The target is a DUF2505 domain-containing protein from Myxococcia.

Target sequence: MPKQLVIRQLLDCSEEEFWARIFASEEFNLYLYEGLGFEYELQEWNPETGYRRAKVSPTHPVPRAVARVFGDRLSYVEEGSFDPILRRYEFRVIPSAFPDRIRARGAVEVQPVSDRQCERLVTLEIGAEVMGLGRLIEAHFIATTREQYAKNAALVNEYLAGFRQ

Starting minibinder: MSEELQQKLALFAIIAAYLAAVVEEKGIDKKKFQKLKSKFERKVSKIKKKYPDDDEKMFEEIEDEAVEFVDEVKEEIKKN

Predicted starting complex, target first:
């Protein structure tokens, strides 16, 4: 059974601002991933279909044993589509290591709270079928993702505050 | 054990899984790989008991063993 993670966060923007100025913004995504310790590379963006594909690569130090095994293969691709009718972004994460044995998927929805705030709902699933180590891989994904989304929300609000100055 | 240390240690489990897949793909003797993996796991267990309250020393020693494990597996791959 895949592991699930549900994250709810208040953001200092309206729902429309979130989709237009945060989600759809290459500038924000560069700002976000740099703040998280990654390099963001937009590979494809089709505004007519809502399809997006981006490569994310770590720029922060990794343990020596990890680097010795994976080298340049520590990246992942996020691939997803925004549905403007449902106002829902569905995506998958395709790691460079074990792409066929790790299934990571998610969805982003936003509910308005006020003219100045919204609540972002992120749902995530991960399943890993790797020689009895799937539980450890799944736990690692859950723990790091929870931490990264906490930092993500802070970076969103910092970006918005800086933009409005 | 801190959350950061747990995340780092989980990466070593991922490495072991990756190397297992490589060993299987290349048709290398799985018994030799499992012996090396068990050796590494036993060393990790001992280090965790040795440093229950010192995450930095625990991680430093586990990382040294992980590098040795990787090198040992790579040597077995070269032999085949």
């Amino acid at each position: 059974m895949p592991k699930q993670l549900v994250i709810r966060q208040l953001l200092d923007c309206s729902e429309e601002e979130f989709w237009a100025r945060i989600f759809a913004s290459e500038e924000f995504n560069l700002y976000l991933y740099e703040g998280l310790g990654f390099e963001y590379e937009l590979q494809e963006w089709n505004p007519e279909t809502g399809y997006r594909r981006a490569k994310v690569s770590p720029t922060h130090p990794v343990p020596r044993a990890v680097a010795r095994v994976f080298g340049d293969r520590l990246s992942y691709v996020e691939e997803g589509s925004f549905d403007p009718i449902l106002r829902r972004y569905e995506f998958r994460v395709i790691p460079s290591a074990f792409p066929d044995r790790i299934r990571a998927r998610g969805a982003v929805e936003v509910q308005p709270v006020s003219d100045r705030q919204c609540e972002r709902l992120v749902t995530l699933e991960i399943g890993a079928e790797v020689m009895g180590l799937g539980r450890l891989i799944e736990a690692h994904f859950i723990a790091t993702t929870r931490e990264q989304y906490a930092k993500n929300a802070a970076l969103v609000n910092e970006y918005l505050a800086g933009f409005r100055q | 054990m801190s959350e950061e240390l747990q995340q780092k240690l989980a990466l070593f489990a991922i490495i072991a899984a990756y190397l297992a897949a490589v060993v299987e793909e290349k048709g290398i003797d799985k018994k030799k790989f499992q012996k090396l993996k068990s050796k590494f796991e036993r060393k990790v267990s001992k280090i965790k008991k040795k440093y229950p309250d010192d995450d930095e020393k625990m991680f430093e020693e586990i990382e040294d063993e992980a590098v040795e494990f990787v090198d040992e597996v790579k040597e077995e791959i070269k032999k085949n």

All structures and outcomes here are model predictions, and experiments could show something different.

## Round 1: I15V

Problem: The binder's I15, in helix 1, rests against the target's A65, V66 and V69. What happens when it shrinks to valine?

Solution: I15V comes out far ahead in the prediction and becomes the baseline. V15 touches the target's V66 and F70, and the binder's F12 now reaches V66 too. Removing one carbon probably lets the helix settle more comfortably onto this hydrophobic surface.

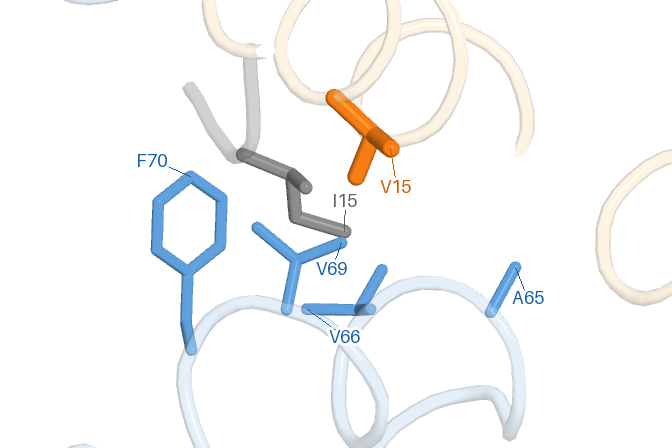
I15V beside A65, V66, V69 and F70, with the old side chain gray, the new one orange and target residues blue. Throughout, dashed lines are the polar contacts of just the one model drawn; the text follows the consensus of the predictions, so the two can differ.

## Round 2: Q7W

Problem: Earlier in helix 1, Q7 lies against the target's A143 and T144, hydrogen bonding to E147 and the A143 backbone. How does tryptophan fare here?

Solution: It comes out far behind. W7 contacts only the target's H140, to which it hydrogen bonds. The binder's L11 and I14 both lose H140, and I14 also loses the target's L136, suggesting that the bulky ring displaces its neighbors.

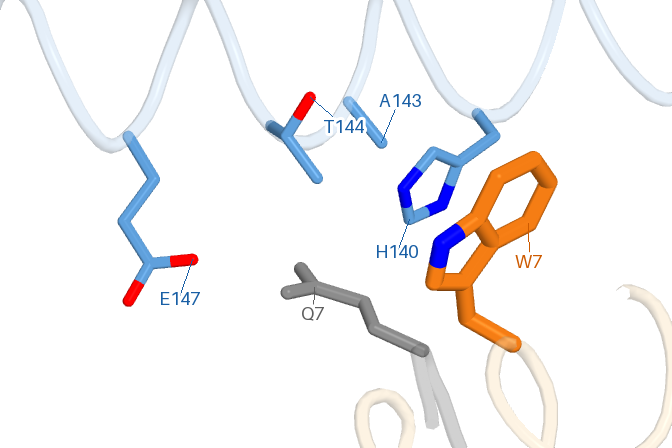
Q7W with the target's H140, A143, T144 and E147.

## Round 3: Q7D/L11N/V70Y

Problem: Q7 meets the target's A143, T144 and E147, L11 its P63, V66 and H140, and V70, in helix 3, its R68 and V69. What does Q7D/L11N/V70Y do?

Solution: The prediction puts it far behind, with no reliable placement on the target. Aspartate may repel the target's E147, and asparagine may suit L11's greasy surroundings poorly, but the three effects cannot be separated.

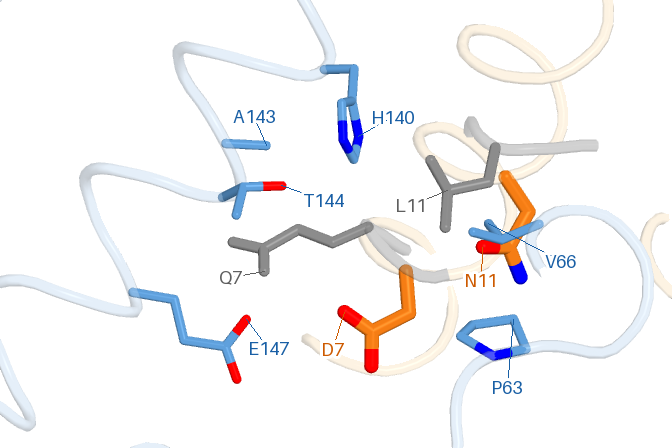
L11N and Q7D with the target's P63, V66, H140, A143, T144 and E147.

## Round 4: Q7I/A21Q/K35R

Problem: Q7 hydrogen bonds to the target's A143 and E147, A21 in helix 1 touches its M131, and K35 in helix 2 has no lasting target contact. Where does Q7I/A21Q/K35R land?

Solution: Far behind the baseline in the prediction. I7 touches only the target's H140, Q21 grazes its R101 and M131, and R35 stays out of the interface. The binder's Y18 loses the target's M131, while A17 gains its L133. Helix 1 may have shifted, though no single substitution can be blamed.

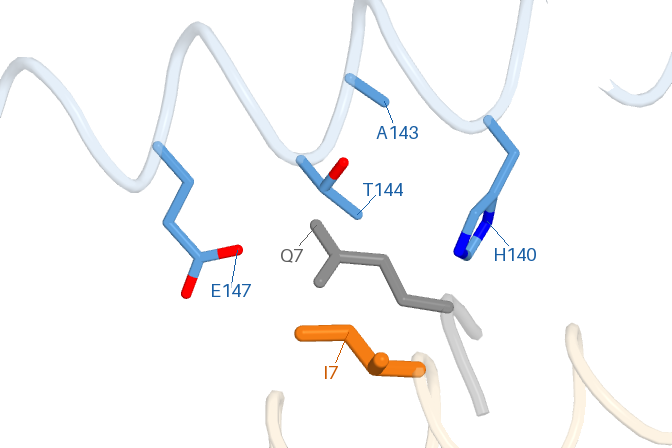
Q7I with the target's H140, A143, T144 and E147.

## Round 5: Q7I/A13E/E63L

Problem: Q7I again replaces the glutamine facing the target's E147, now joined by A13E and E63L. A13, in helix 1, only brushes the target's L136. E63, in helix 3, sits against the target's P63 and R64, forming a salt bridge with R64 and a hydrogen bond to its backbone. How does this trio compare?

Solution: It comes out far behind, and the model finds no convincing complex. Leucine can make neither of E63's polar interactions, a plausible cost that this round does not isolate.

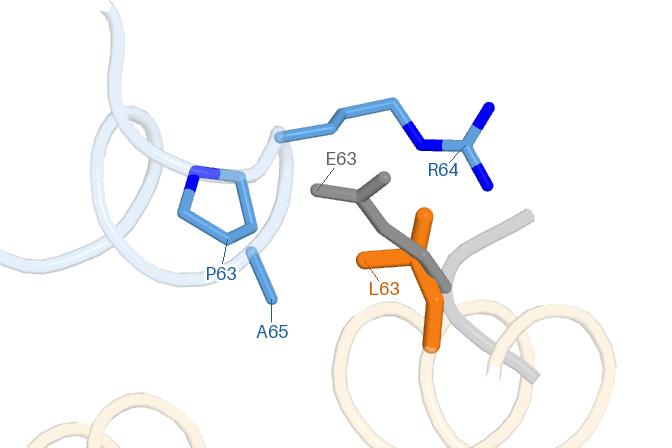
E63L with the target's P63, R64 and A65.

## Round 6: L11A

Problem: The binder's L11 lies among the target's P63, V66 and H140. What if it becomes alanine?

Solution: L11A falls far behind in the prediction, leaving the binder's position uncertain. Leucine spans two separate stretches of the target chain, and a lone methyl group is probably too short to do so.

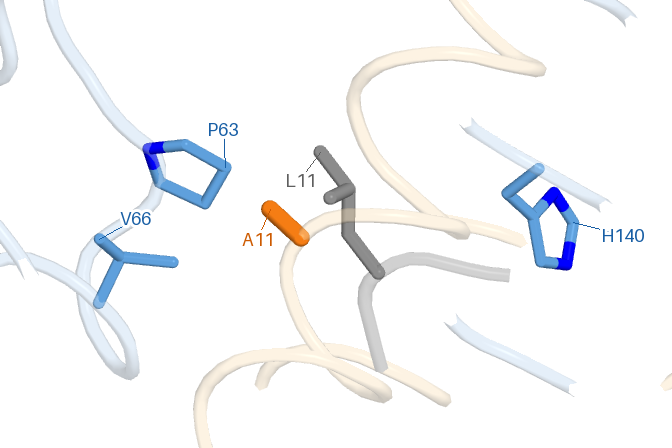
L11A with the target's P63, V66 and H140.

## Round 7: D71Y

Problem: In helix 3, D71 forms a salt bridge with the target's R68. Aromatic rings can also pair with arginine, so how does tyrosine do?

Solution: The variant comes out far behind, without a dependable bound structure. The likely reason is that a neutral ring cannot replace the attraction between opposite charges here.

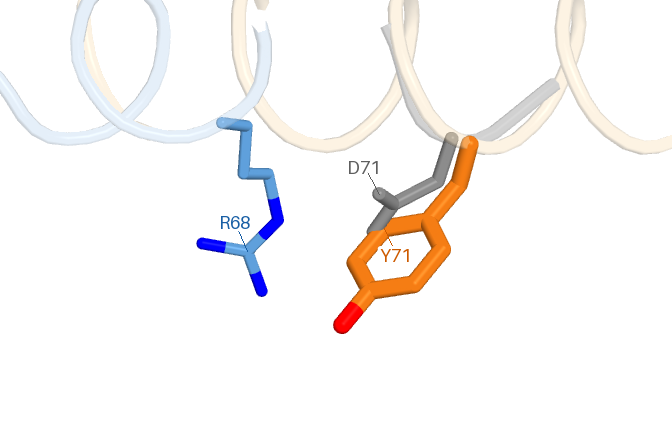
D71Y overlaid on the earlier design's pose, beside the target's R68.

## Round 8: Q7N

Problem: The binder's Q7 reaches the target's A143, T144 and E147. What comes of keeping its amide on a side chain one carbon shorter?

Solution: Q7N comes out behind. N7 keeps the target's T144 and makes a backbone hydrogen bond with H140, but loses A143 and E147. The binder's Y18 and A21 also lose the target's M131, while A17 picks up its L133. Covering the whole patch seems to matter more than having an amide.

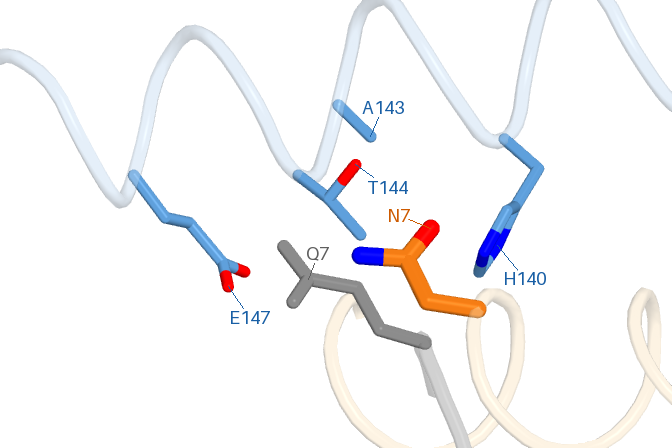
Q7N with the target's H140, A143, T144 and E147.

## Round 9: Y18M

Problem: Y18, in helix 1, nestles among the target's V69, F70, F98, M131 and L133. Does flexible methionine suit this hydrophobic cluster?

Solution: In the prediction Y18M ends up far behind, with no trustworthy docking. A thin chain probably cannot replace the broad ring against the target's two phenylalanines.

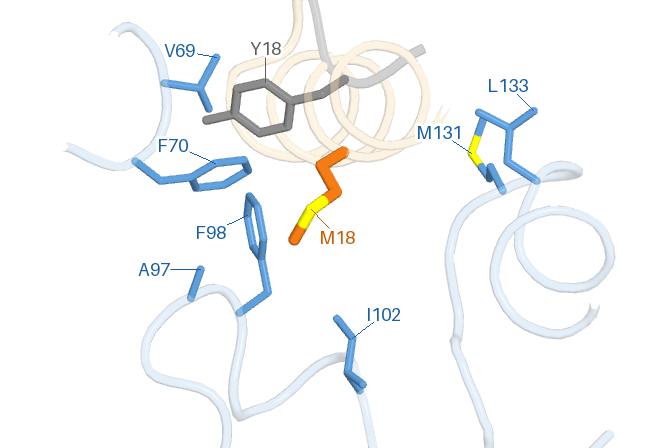
Y18M amid target residues including V69, F70, F98, M131 and L133.

## Round 10: Y18L

Problem: Leucine is branched and more hydrophobic than tyrosine. How does it fare in Y18's place, beside the target's F70 and F98?

Solution: It also comes out far behind, and no clear binding arrangement emerges. Hydrophobicity alone appears insufficient, and leucine may lack the necessary reach and flat shape.

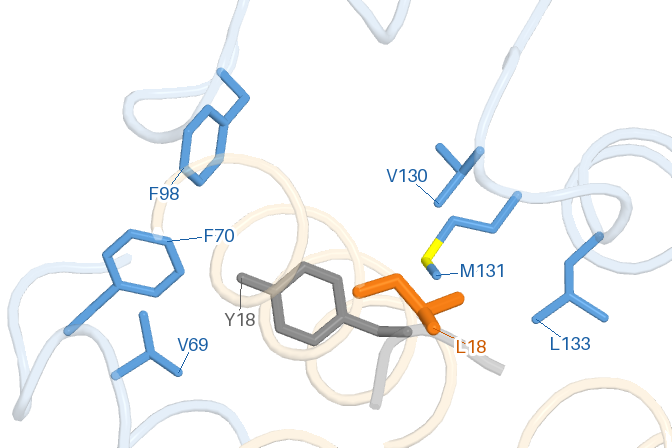
Y18L amid target residues including V69, F70, F98, M131 and L133.

## Round 11: I14V

Problem: I14, in helix 1, contacts the target's F70, L136, I137 and H140. What does trimming this isoleucine to valine do?

Solution: The prediction leaves I14V far behind. V14 keeps the target's F70 and I137 and adds F98, but gives up L136 and H140. The binder's Y18 also loses the target's M131. Unlike at position 15, the extra carbon here seems to fill useful space.

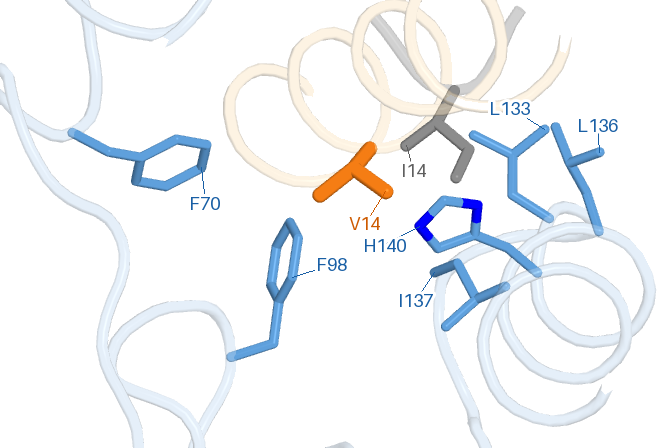
I14V with the target's F70, F98, L133, L136, I137 and H140.

## Round 12: Y18W/D64T/A66Y

Problem: Y18 occupies the cluster around the target's F98. In binder helix 3, D64 forms a salt bridge with the target's R64, and A66 skims its A65. What follows from Y18W/D64T/A66Y?

Solution: This combination comes out far behind and cannot be placed with confidence. Either larger ring could crowd the interface, and threonine removes a charge, so the cause remains open.

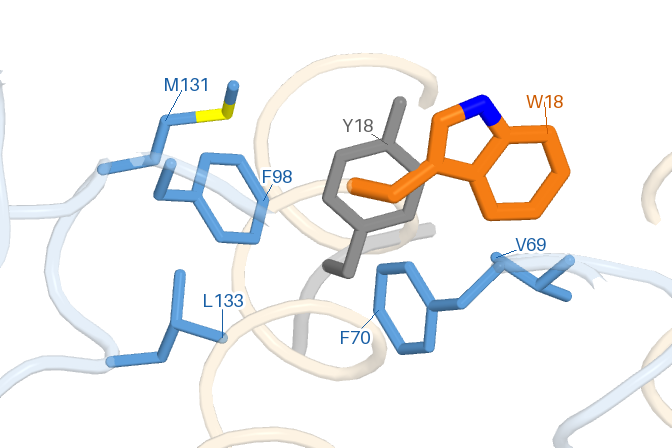
Y18W overlaid on the earlier design's pose, with the target's V69, F70, F98, M131 and L133.

## Round 13: Y18G

Problem: Glycine removes the side chain with which Y18 touches the target's V69, F70, F98, M131 and L133. How does the design respond?

Solution: It drops far behind in the prediction, with no well-defined complex. Glycine presumably leaves the cluster unfilled and may also loosen the helix.

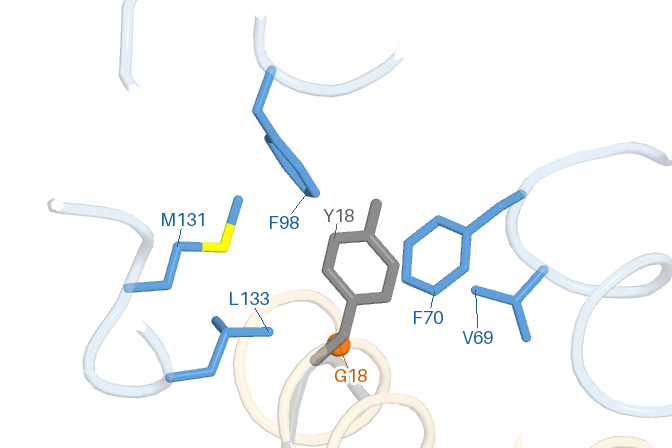
Y18G overlaid on the earlier design's pose, with the target's V69, F70, F98, M131 and L133.

## Round 14: Q7H/A13E/E63D

Problem: Q7 engages the target's A143, T144 and E147, A13 grazes its L136, and E63 meets its P63 and R64. Where does Q7H/A13E/E63D come out?

Solution: Ahead in the prediction, so all three substitutions join I15V in the baseline. H7 still lies against the target's A143 and T144 and hydrogen bonds to E147, while E13 remains peripheral. D63 keeps glutamate's contacts, salt bridge included, and adds a hydrogen bond to the target's A65 backbone. The shorter acid may fit the start of that target helix better, though no substitution is tested alone.

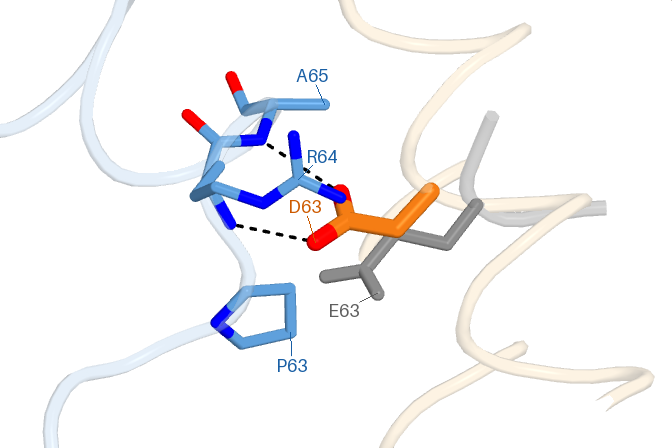
E63D with the target's P63, R64 and A65.

## Round 15: H7I

Problem: The binder's new H7 touches the target's A143 and T144 and hydrogen bonds to E147. What happens with nonpolar isoleucine?

Solution: H7I comes out ahead and is carried into the baseline. I7 rests against the target's H140, A143, T144 and E147, with a backbone hydrogen bond to H140. The binder's E4 now touches E147, replacing E3 as the like charge near it, while F12 and I14 lose the target's V66 and I137, respectively.

Broader packing probably outweighs the lost side-chain hydrogen bond. Isoleucine also appears here in rounds 4 and 5, which shows that a losing combination can contain a substitution that helps in another setting.

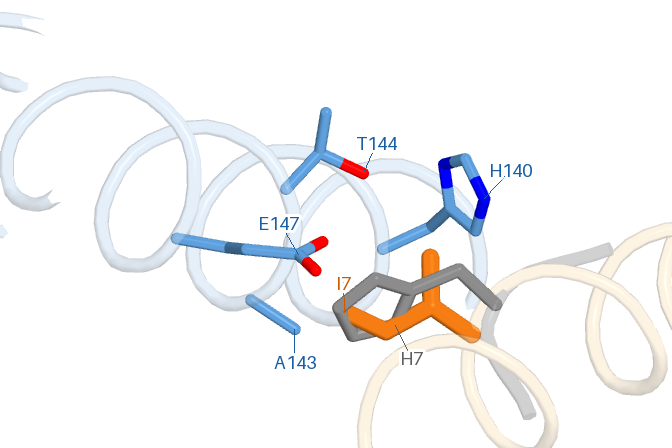
H7I with the target's H140, A143, T144 and E147.

## Round 16: A66I

Problem: The binder's A66 makes only glancing contact with the target's A65. What does a larger hydrophobic side chain bring?

Solution: A66I lands far behind in the prediction, and the bound arrangement becomes unreliable. There may be too little room for extra bulk, which would also fit the result for the combination containing A66Y.

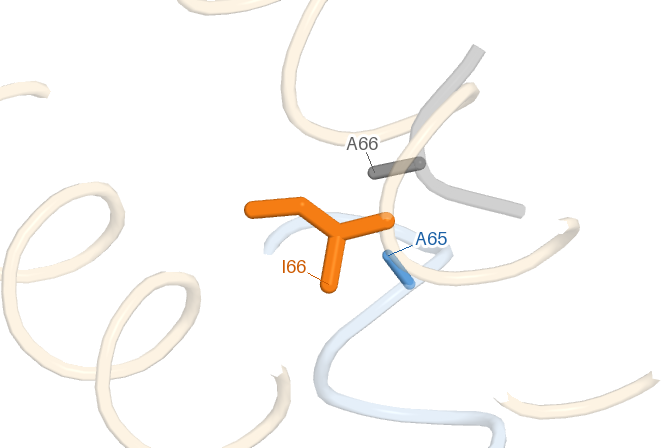
A66I overlaid on the earlier design's pose, beside the target's A65.

## Round 17: V22I

Problem: V22, in helix 1, just brushes the target's M131. What does one more carbon do?

Solution: V22I comes out about level, and the baseline keeps valine. I22 hardly reaches M131 either, suggesting that this position lies at the interface's edge.

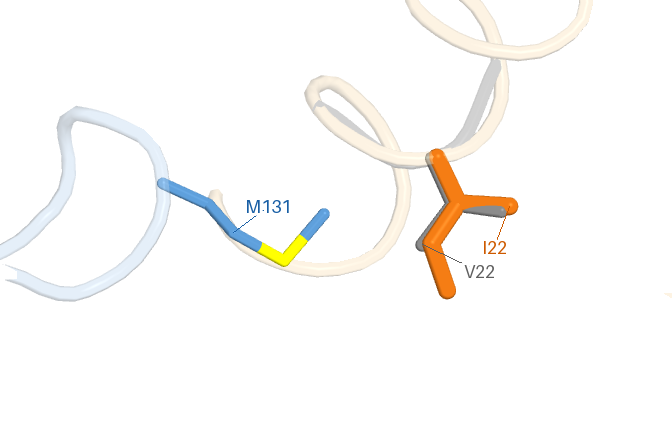
V22I beside the target's M131.

## What this target wants

The best design carries H7I on top of the earlier gains, making it Q7I/A13E/I15V/E63D overall, and comes out far ahead of the start, with a confidently predicted interface.

Final sequence: MSEELQIKLALFEIVAAYLAAVVEEKGIDKKKFQKLKSKFERKVSKIKKKYPDDDEKMFEEIDDEAVEFVDEVKEEIKKN

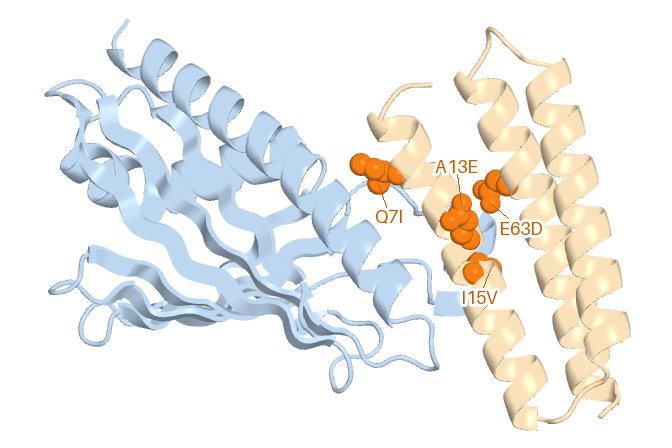
The final complex, with the target pale blue, the binder pale orange and side chains that differ from the start as orange spheres.

The predictions favor a closely sized hydrophobic face on binder helix 1. Isoleucine at position 7 covers the target's H140, A143, T144 and E147, and leucine at 11 links its P63 and V66 to H140. Position 14 prefers isoleucine, while 15 prefers the smaller valine. Tyrosine at 18 fills the cluster around the target's F70 and F98, where methionine, leucine and glycine all fall far short.

On helix 3, the predictions favor acids facing the target's arginines: D63 and D64 at R64, and D71 at R68, although only D71 is tested alone. The binder's F12, F59, V67 and V70 add modelled packing along the target's stretch from P63 to V69.

The predictions argue against tryptophan or asparagine at binder position 7, shrinking 11, 14 or 18, adding bulk at 66, and trading the acid at 71 for tyrosine.